The target was an antirestriction protein from Gammaproteobacteria.

Target sequence: MPFIRFYKMNPLLGMAVEEAFYEFSRTVSKYDGGAWEVVVDSDDVYAVYPVSLGSLEVGHDGNYVLPIEISSRAFGVYVSLAVYNKLCWLFHDQGNDALCEVFSSMYHSLRIWMIDTTELPPAEVEHILRMID

Starting minibinder: QAVLSLEELASVALILYRFFDGDDDDDGDEFRRAFSRFFRFLRDHADNGGKSTEHSRDAAEALISEFEIFARSPDPRKARYARYFLEVLRQLQ

Backbone model:
């Protein structure tokens, strides 16, 4: 089960994270459903991706990043980073420091992993870095 | 294992409500209303320091009955979420 790390913390949290992933994916791409699997699950590093899609076109208008096709694994890492950042912000606004810290830590750990460790193509990593800038 | 406080549960439920607000399938309004009452129940329970009252126990029992129906929903997303809501409600009774 993809999102299992969050469901193990609390089932409601798992549901919130899962829904945030689907909603963000539909907002930034032509994602239309399908199964998800784990990209990486080690220590604080956790990312998931949609397995039924080979690639997705994604960009960021606000950061002046024109859409290009990236692999579904690269897409999953981007969505994971974006969702962790968004949830951190939402919990901060609610005054929930504990959950804000969980997602802040997961965002930074995944970002470091993507830069230092991932086997994603460097061009896809650079595209993700521009979209999250 | 991280244990969420009642305030943290209420925060999560508020986020979840956003994702069901605007469902327009056949049972969407009923599911959304039940979920809104579940969110209110969690918030009220947290505001009462995690203590049950006769009123809050009656509300929990009504919500359990509703979500037991949704747990058998043909919509697998709603059925899955209803089963998790039941776990939380039964724990807080």
């Amino acid at each position: 089960m993809p999102f299992i790390r969050f469901y193990k913390m609390n089932p409601l949290l798992g549901m919130a994270v899962e829904e945030a992933f689907y909603e963000f994916s539909r907002t930034v791409s032509k994602y239309d459903g399908g199964a998800w699997e784990v990209v990486v699950d080690s220590d604080d590093v956790y990312a998931v991706y949609p397995v039924s899609l080979g690639s997705l076109e994604v960009g960021h208008d606000g950061n002046y990043v024109l859409p290009i096709e990236i692999s579904s694994r690269a897409f999953g890492v981007y969505v994971s980073l974006a969702v962790y950042n968004k949830l951190c912000w939402l919990f901060h606004d609610q005054g929930n420091d504990a959950l804000c810290e969980v997602f802040s830590s997961m965002y930074h750990s995944l970002r470091i992993w993507m830069i230092d460790t991932t086997e994603l193509p460097p061009a896809e990593v650079e595209h993700i870095l521009r979209m999250i800038d | 294992q991280a244990v969420l406080s009642l305030e943290e549960l209420a925060s999560v439920a508020l986020i979840l409500y956003r994702f069901f607000d605007g469902d327009d399938d056949d049972d969407g309004d009923e599911f959304r209303r039940a979920f809104s009452r579940f969110f209110r129940f969690l918030r009220d329970h947290a505001d009462n320091g995690g203590k049950s009252t006769e009123h809050s126990r009656d509300a929990a029992e009504a919500l359990i009955s509703e979500f037991e129906i949704f747990a058998r929903s043909p919509d697998p997303r709603k059925a899955r979420y209803a089963r998790y809501f039941l776990e939380v409600l039964r724990q807080l009774q």

All structures and changes in binding described here came from computation, not measurement.

The first mutant combined F38L, in binder helix 2, with R80F, in helix 4. F38 had rested against target L12, and R80 had formed a salt bridge with target E18. Predicted binding was essentially unchanged, so the starting design remained the baseline. The binder shifted, with L38 making no lasting contact and F80 lying against target M15. New packing elsewhere, including binder L14 on target L90 and Q94, may have offset the losses.

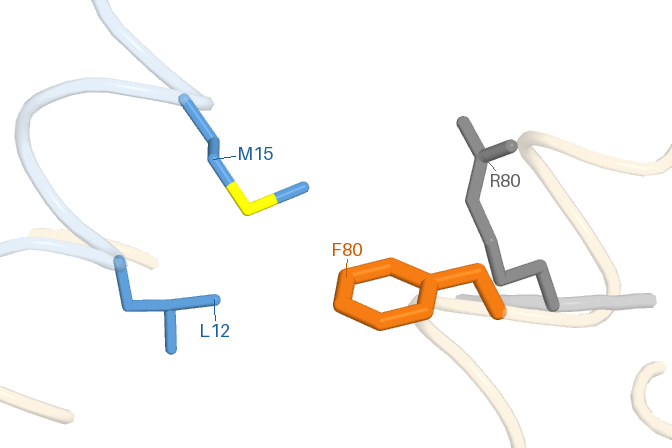
R80F near target L12 and M15, with the old binder overlaid on the new pose (old side chain gray, new orange, target residues blue). Only one of the repeated predictions is pictured each time, with dashes for its possible hydrogen bonds; some don't hold up in repeat predictions, and the text doesn't count them.

E7L and E8K altered neighbors in helix 1, where E7 had grazed target N96 and E8 had leaned on target N96 and L99. The pair was predicted to impair binding and was dropped. No reliable pose emerged. Removing two negative charges and adding a positive one may have been unsuitable here, but neither substitution could be blamed alone.

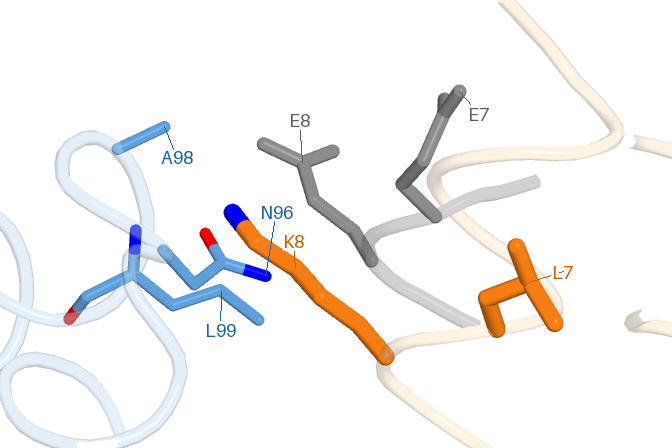
E7L and E8K by target N96, A98 and L99, overlaid on the baseline pose.

Next came L9V in helix 1 and V88E in helix 4. L9 had brushed target N10 and L12, while V88 had packed against that same leucine. This mutant underperformed in silico and could not be placed with confidence. A carboxylate beside a leucine gives up water without gaining a polar partner, which was one plausible cost.

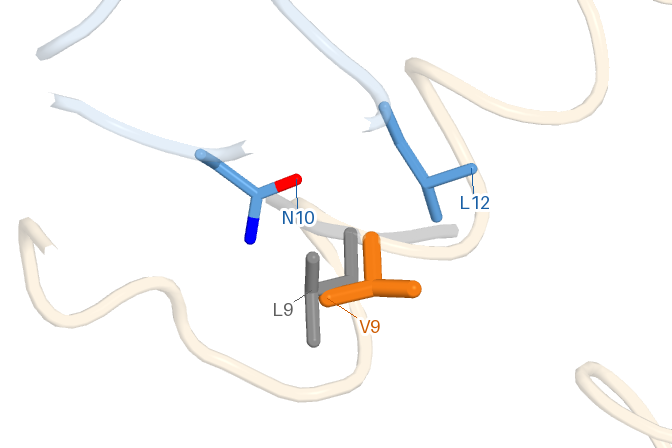
L9V with target N10 and L12.

E7K reversed the charge of the glutamate near target N96, and Y84F removed the hydroxyl from a helix 4 tyrosine that lay across target Y7, P11 and M15. Together they were expected to hurt, and the baseline stood. With no dependable pose, the contacts offered no explanation.

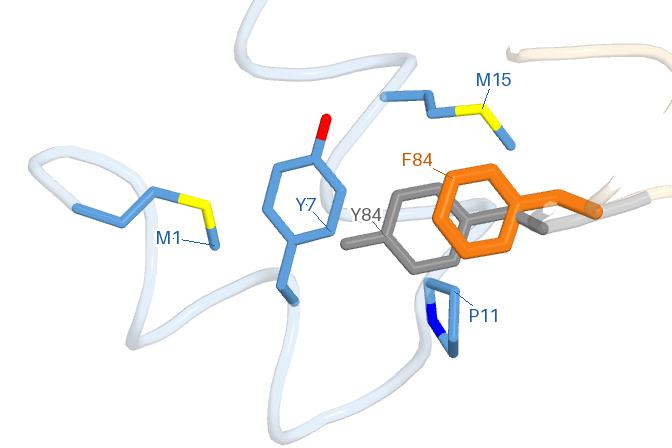
Y84F with target M1, Y7, P11 and M15.

L14Q and F19Y both fell in helix 1. L14 had only skimmed target Q94, whereas F19 had sat against target E19, A20 and E23. The modelled interface improved greatly, and this mutant became the baseline. Y19 kept those neighbors and also reached target L90, while Q14 still only skimmed Q94. Binder I15 gained packing on target Q94 and binder R18 on target L90, although helix 4 lost some contacts. A hydroxyl may have suited the acidic surroundings of position 19, and glutamine a largely exposed site, but their contributions were not separated.

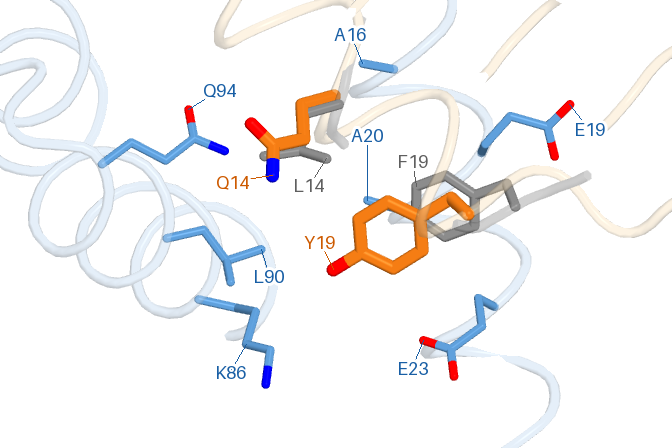
L14Q and F19Y with target A16, E19, A20, E23, K86, L90 and Q94.

In the new baseline, helix 4 residue R80 hydrogen-bonded to target Y7, and Y81 covered target M15 while hydrogen-bonding to target E19. Substituting them with R80P and Y81S was predicted to destabilize the complex severely, so neither was kept. The pose became uncertain. Proline tends to disrupt helices, and serine was probably too short to replace the tyrosine.

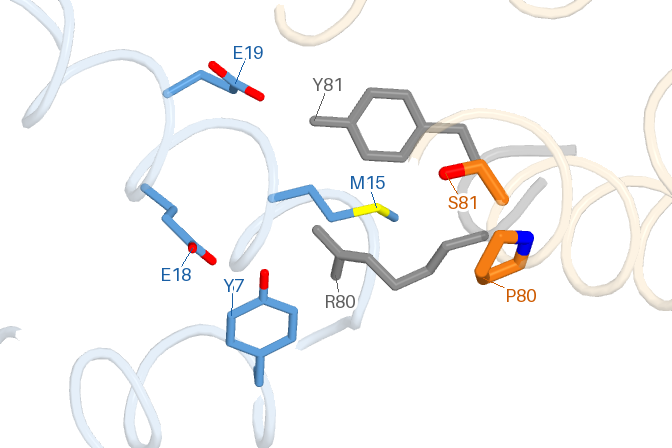
R80P and Y81S by target Y7, M15, E18 and E19, overlaid on the baseline pose.

S5L changed a loop residue with no persistent target contact, and S11A changed a helix 1 serine that hydrogen-bonded to target Q94 and N96. The mutant underperformed badly in silico and gave no trustworthy pose. Alanine could not make those side-chain hydrogen bonds, but this pairing did not establish that their loss was responsible.

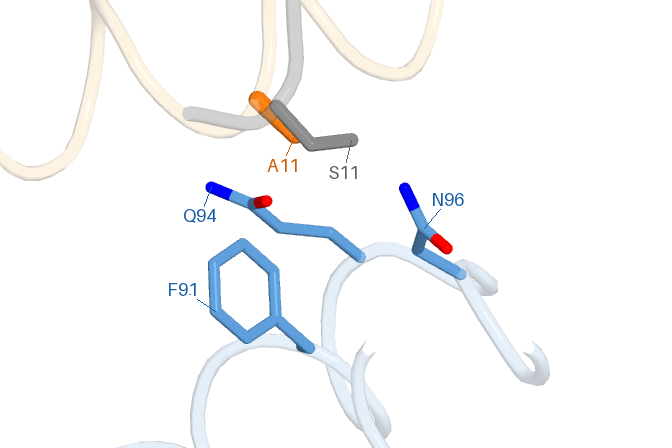
S11A with target F91, Q94 and N96.

E8R replaced the glutamate resting on target N96 and L99, while R77A removed a helix 4 salt bridge to target E19. These substitutions were expected to hurt considerably and were discarded. No convincing pose was found. The missing ion pair could have mattered, as could a second attempt at positive charge at position 8.

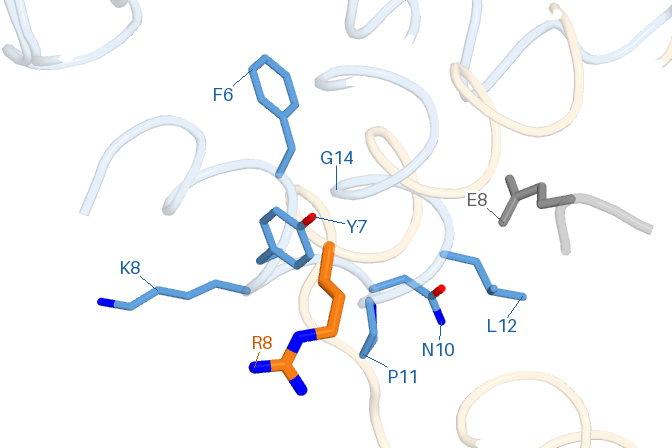
E8R overlaid on the baseline pose, with target F6, Y7, K8, N10, P11, L12 and G14.

Another mutant paired R43L, at a helix 2 residue just within reach of target Q94, with Y84Q, at the ring packed on target P11 and M15. The modelled interface deteriorated sharply. L43 had no stable contact, and Q84 retained only target M15. Binder Q14 gained a hydrogen bond to target Q94, but binder L9, I15 and R18 each lost packing. A flexible amide was probably a poorer cover for the target's proline than a flat ring.

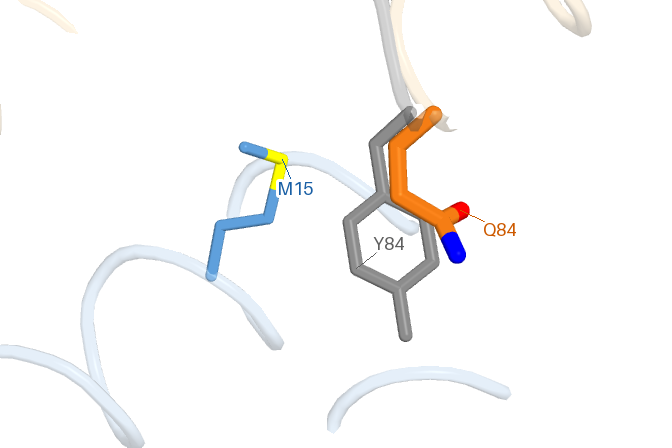
Y84Q with target M15, the old binder overlaid on the new pose.

R80K and Y81E revisited the helix 4 residues that hydrogen-bonded to target Y7 and E19, respectively. A large impairment of binding was predicted, and the baseline was retained. The binder had no well-defined placement. Although lysine preserved the charge at position 80, glutamate at 81 removed the ring over target M15 and may have repelled target E19.

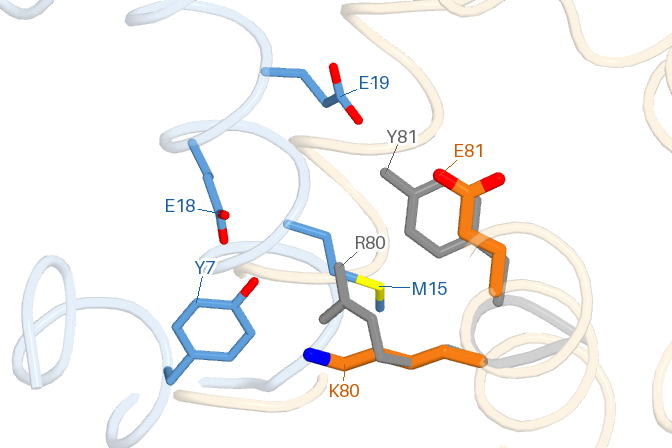
R80K and Y81E by target Y7, M15, E18 and E19, overlaid on the baseline pose.

R18N and Y84K followed. R18, in helix 1, had packed on target L90 despite lying near the similarly charged target K86, and Y84 had covered target P11 and M15. The combination was predicted to destabilize the complex. K84 lay along target Y7, P11 and M15, but N18 lost touch with the target, and binder I15 and Y19 also left L90. Uncovering that leucine may have outweighed any relief of charge repulsion.

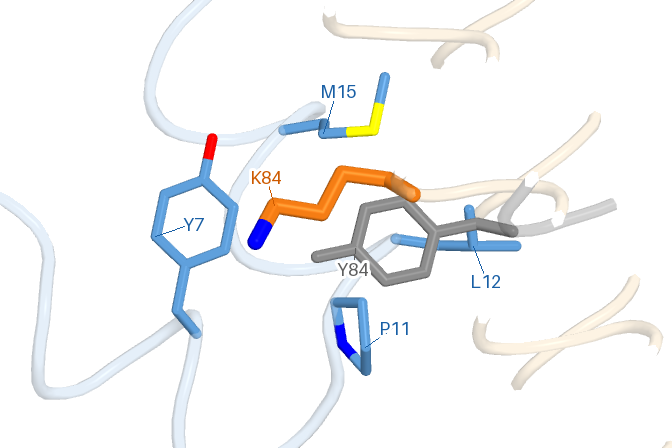
Y84K with target Y7, P11, L12 and M15.

Y19K replaced the ring spanning target E19, A20, E23 and L90, and R80Y replaced the arginine bonded to target Y7. This mutant underperformed the baseline in silico. K19 formed a salt bridge with target E19, and Y80 packed against and hydrogen-bonded to target E18. However, the binder moved, and its V12 lost target L13 and F91. The new polar interactions apparently did not repay the lost nonpolar packing.

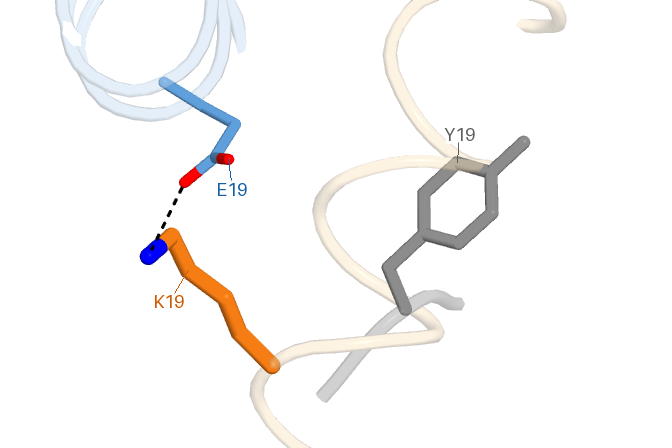
Y19K with target E19, the old binder overlaid on the new pose.

S11A, at the serine bonded to target Q94 and N96, was then paired with S52R, in a loop without regular target contact. The pair was expected neither to help nor to hurt, and was not adopted. A11 packed on target F91, while R52 stayed unengaged. The serine's hydrogen bonds therefore seemed dispensable, which shifted suspicion for the earlier result toward S5L or that particular combination.

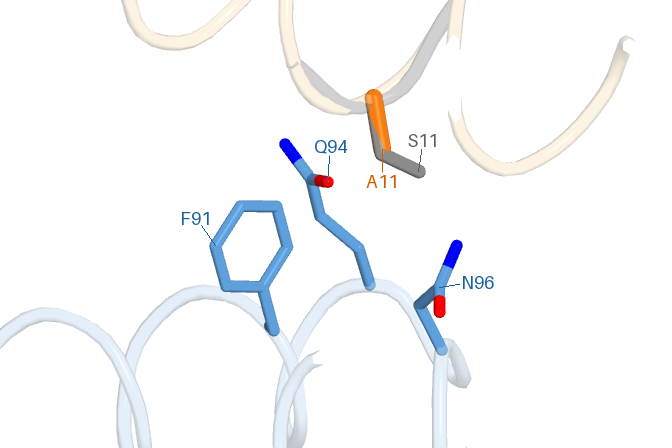
S11A with target F91, Q94 and N96.

E8R and S11N together altered the part of helix 1 facing target Q94, N96 and L99. They were predicted to impair binding strongly, and no credible pose remained. Asparagine may have been too bulky where serine and alanine fitted. Every mutant with a positive residue at position 8 had also fared poorly, though always with a second substitution present.

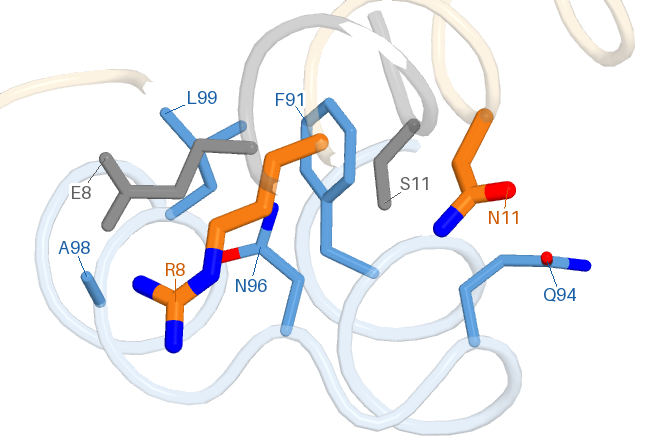
E8R and S11N with target F91, Q94, N96, A98 and L99.

R80F and Y84F put phenylalanines in place of the arginine bonded to target Y7 and the tyrosine on target P11 and M15. The modelled interface deteriorated markedly, leaving no pose to interpret. R80F had been tolerated alongside F38L in the starting design, whereas both mutants carrying Y84F lost ground. This hinted that a polar group on the ring at 84 mattered.

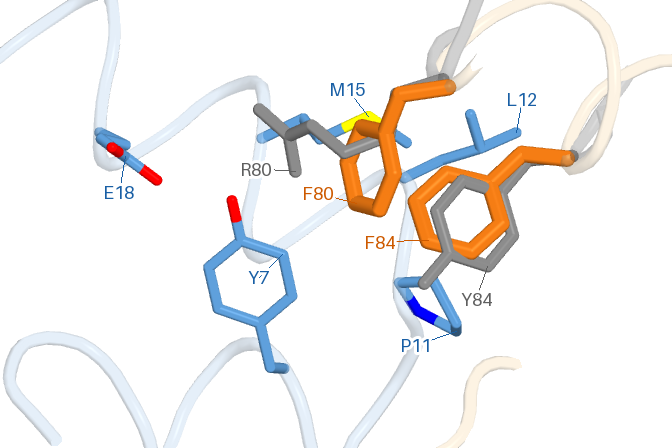
R80F and Y84F by target Y7, P11, L12, M15 and E18, overlaid on the baseline pose.

V12S changed a helix 1 valine nestled among target L12, L13 and F91, while Y19F restored the original ring beside target E19, A20 and E23. A major destabilization of the complex was predicted, and the mutant was rejected. Its placement was unreliable. Serine probably suited the greasy patch poorly, though undoing part of the earlier gain could also have contributed.

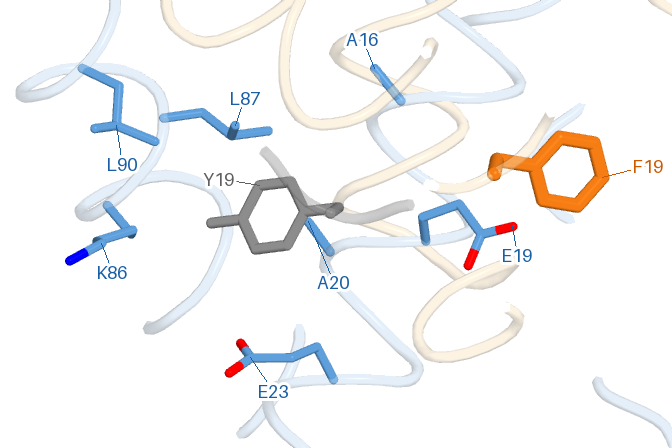
Y19F by target A16, E19, A20, E23, K86, L87 and L90, overlaid on the baseline pose.

Q1V altered the binder's N-terminal residue, which lightly touched target K8, and Y84H offered a different ring to target P11 and M15. The mutant matched the baseline in silico and did not replace it. V1 made no sustained contact, but H84 preserved the tyrosine's packing, and binder V88 regained target L12. Histidine, being both flat and polar, plausibly supplied what this site needed.

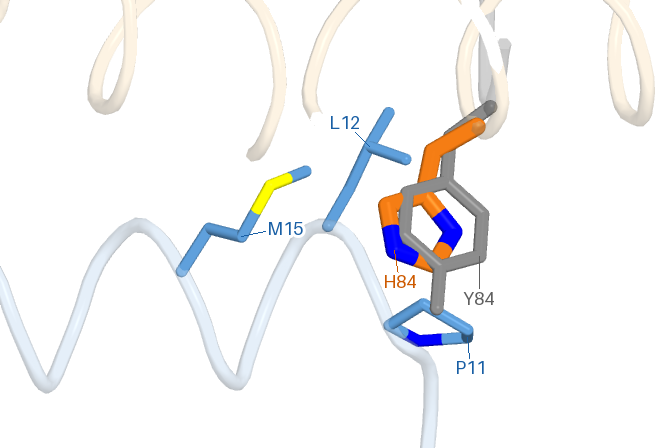
Y84H with target P11, L12 and M15.

I15V shortened a helix 1 residue touching target L90, F91 and Q94, and F85I replaced a helix 4 ring resting on target L12. The pair was predicted to improve binding substantially and was carried forward. V15 kept target L90 and F91, while I85 packed on target M15. Binder Q14, R77 and Y84 gained packing on target Q94, Y22 and Y7, respectively. The smaller hydrophobic side chains may have let both helices settle more closely, although neither was tested alone.

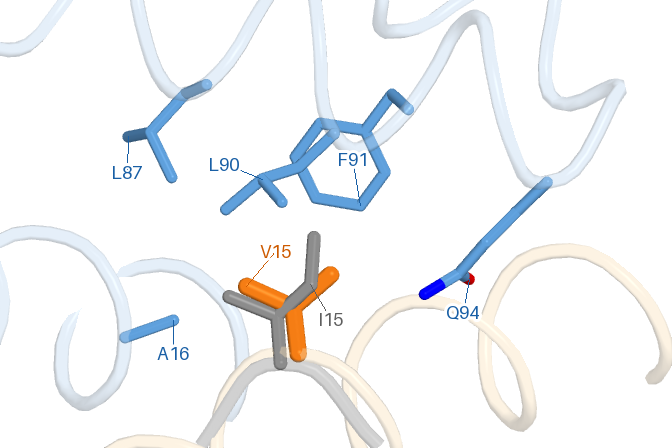
I15V with target A16, L87, L90, F91 and Q94.

That mutant was the best design overall, carrying L14Q, I15V, F19Y and F85I, and it far outperformed the starting binder in silico.

Final sequence: QAVLSLEELASVAQVLYRYFDGDDDDDGDEFRRAFSRFFRFLRDHADNGGKSTEHSRDAAEALISEFEIFARSPDPRKARYARYILEVLRQLQ

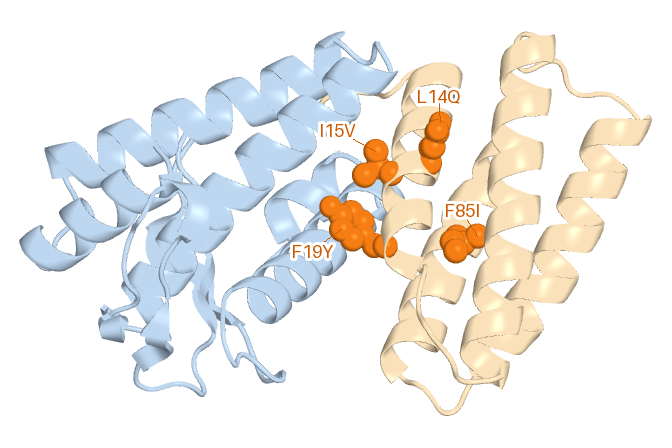
The final complex, with the target pale blue, the binder pale orange and side chains differing from the start as orange spheres.

The predictions favored a hydrophobic center built from binder helices 1 and 4. V12, V15, L16, I85 and V88 covered target L12, L13, M15, A16, L90 and F91, with compact branched side chains preferred as a pair at 15 and 85. Polar aromatic residues suited the borders: tyrosine at 19 beside target E19 and E23, tyrosine at 81 over target M15 and bonded to E19, and tyrosine or histidine at 84 over target P11. Binder R77 and R80 complemented target E19 and E18, and binder R18 covered target L90. Near target Q94 and N96, the favored binder residues were glutamate at 8, serine or alanine at 11, and glutamine at 14.

Because substitutions were always paired, the warnings remained inferences. The predictions argued against positive charge at binder position 8, polar residues at 12 or 88, proline in helix 4, loss of the rings at 19, 81 or 84, and phenylalanine at 84.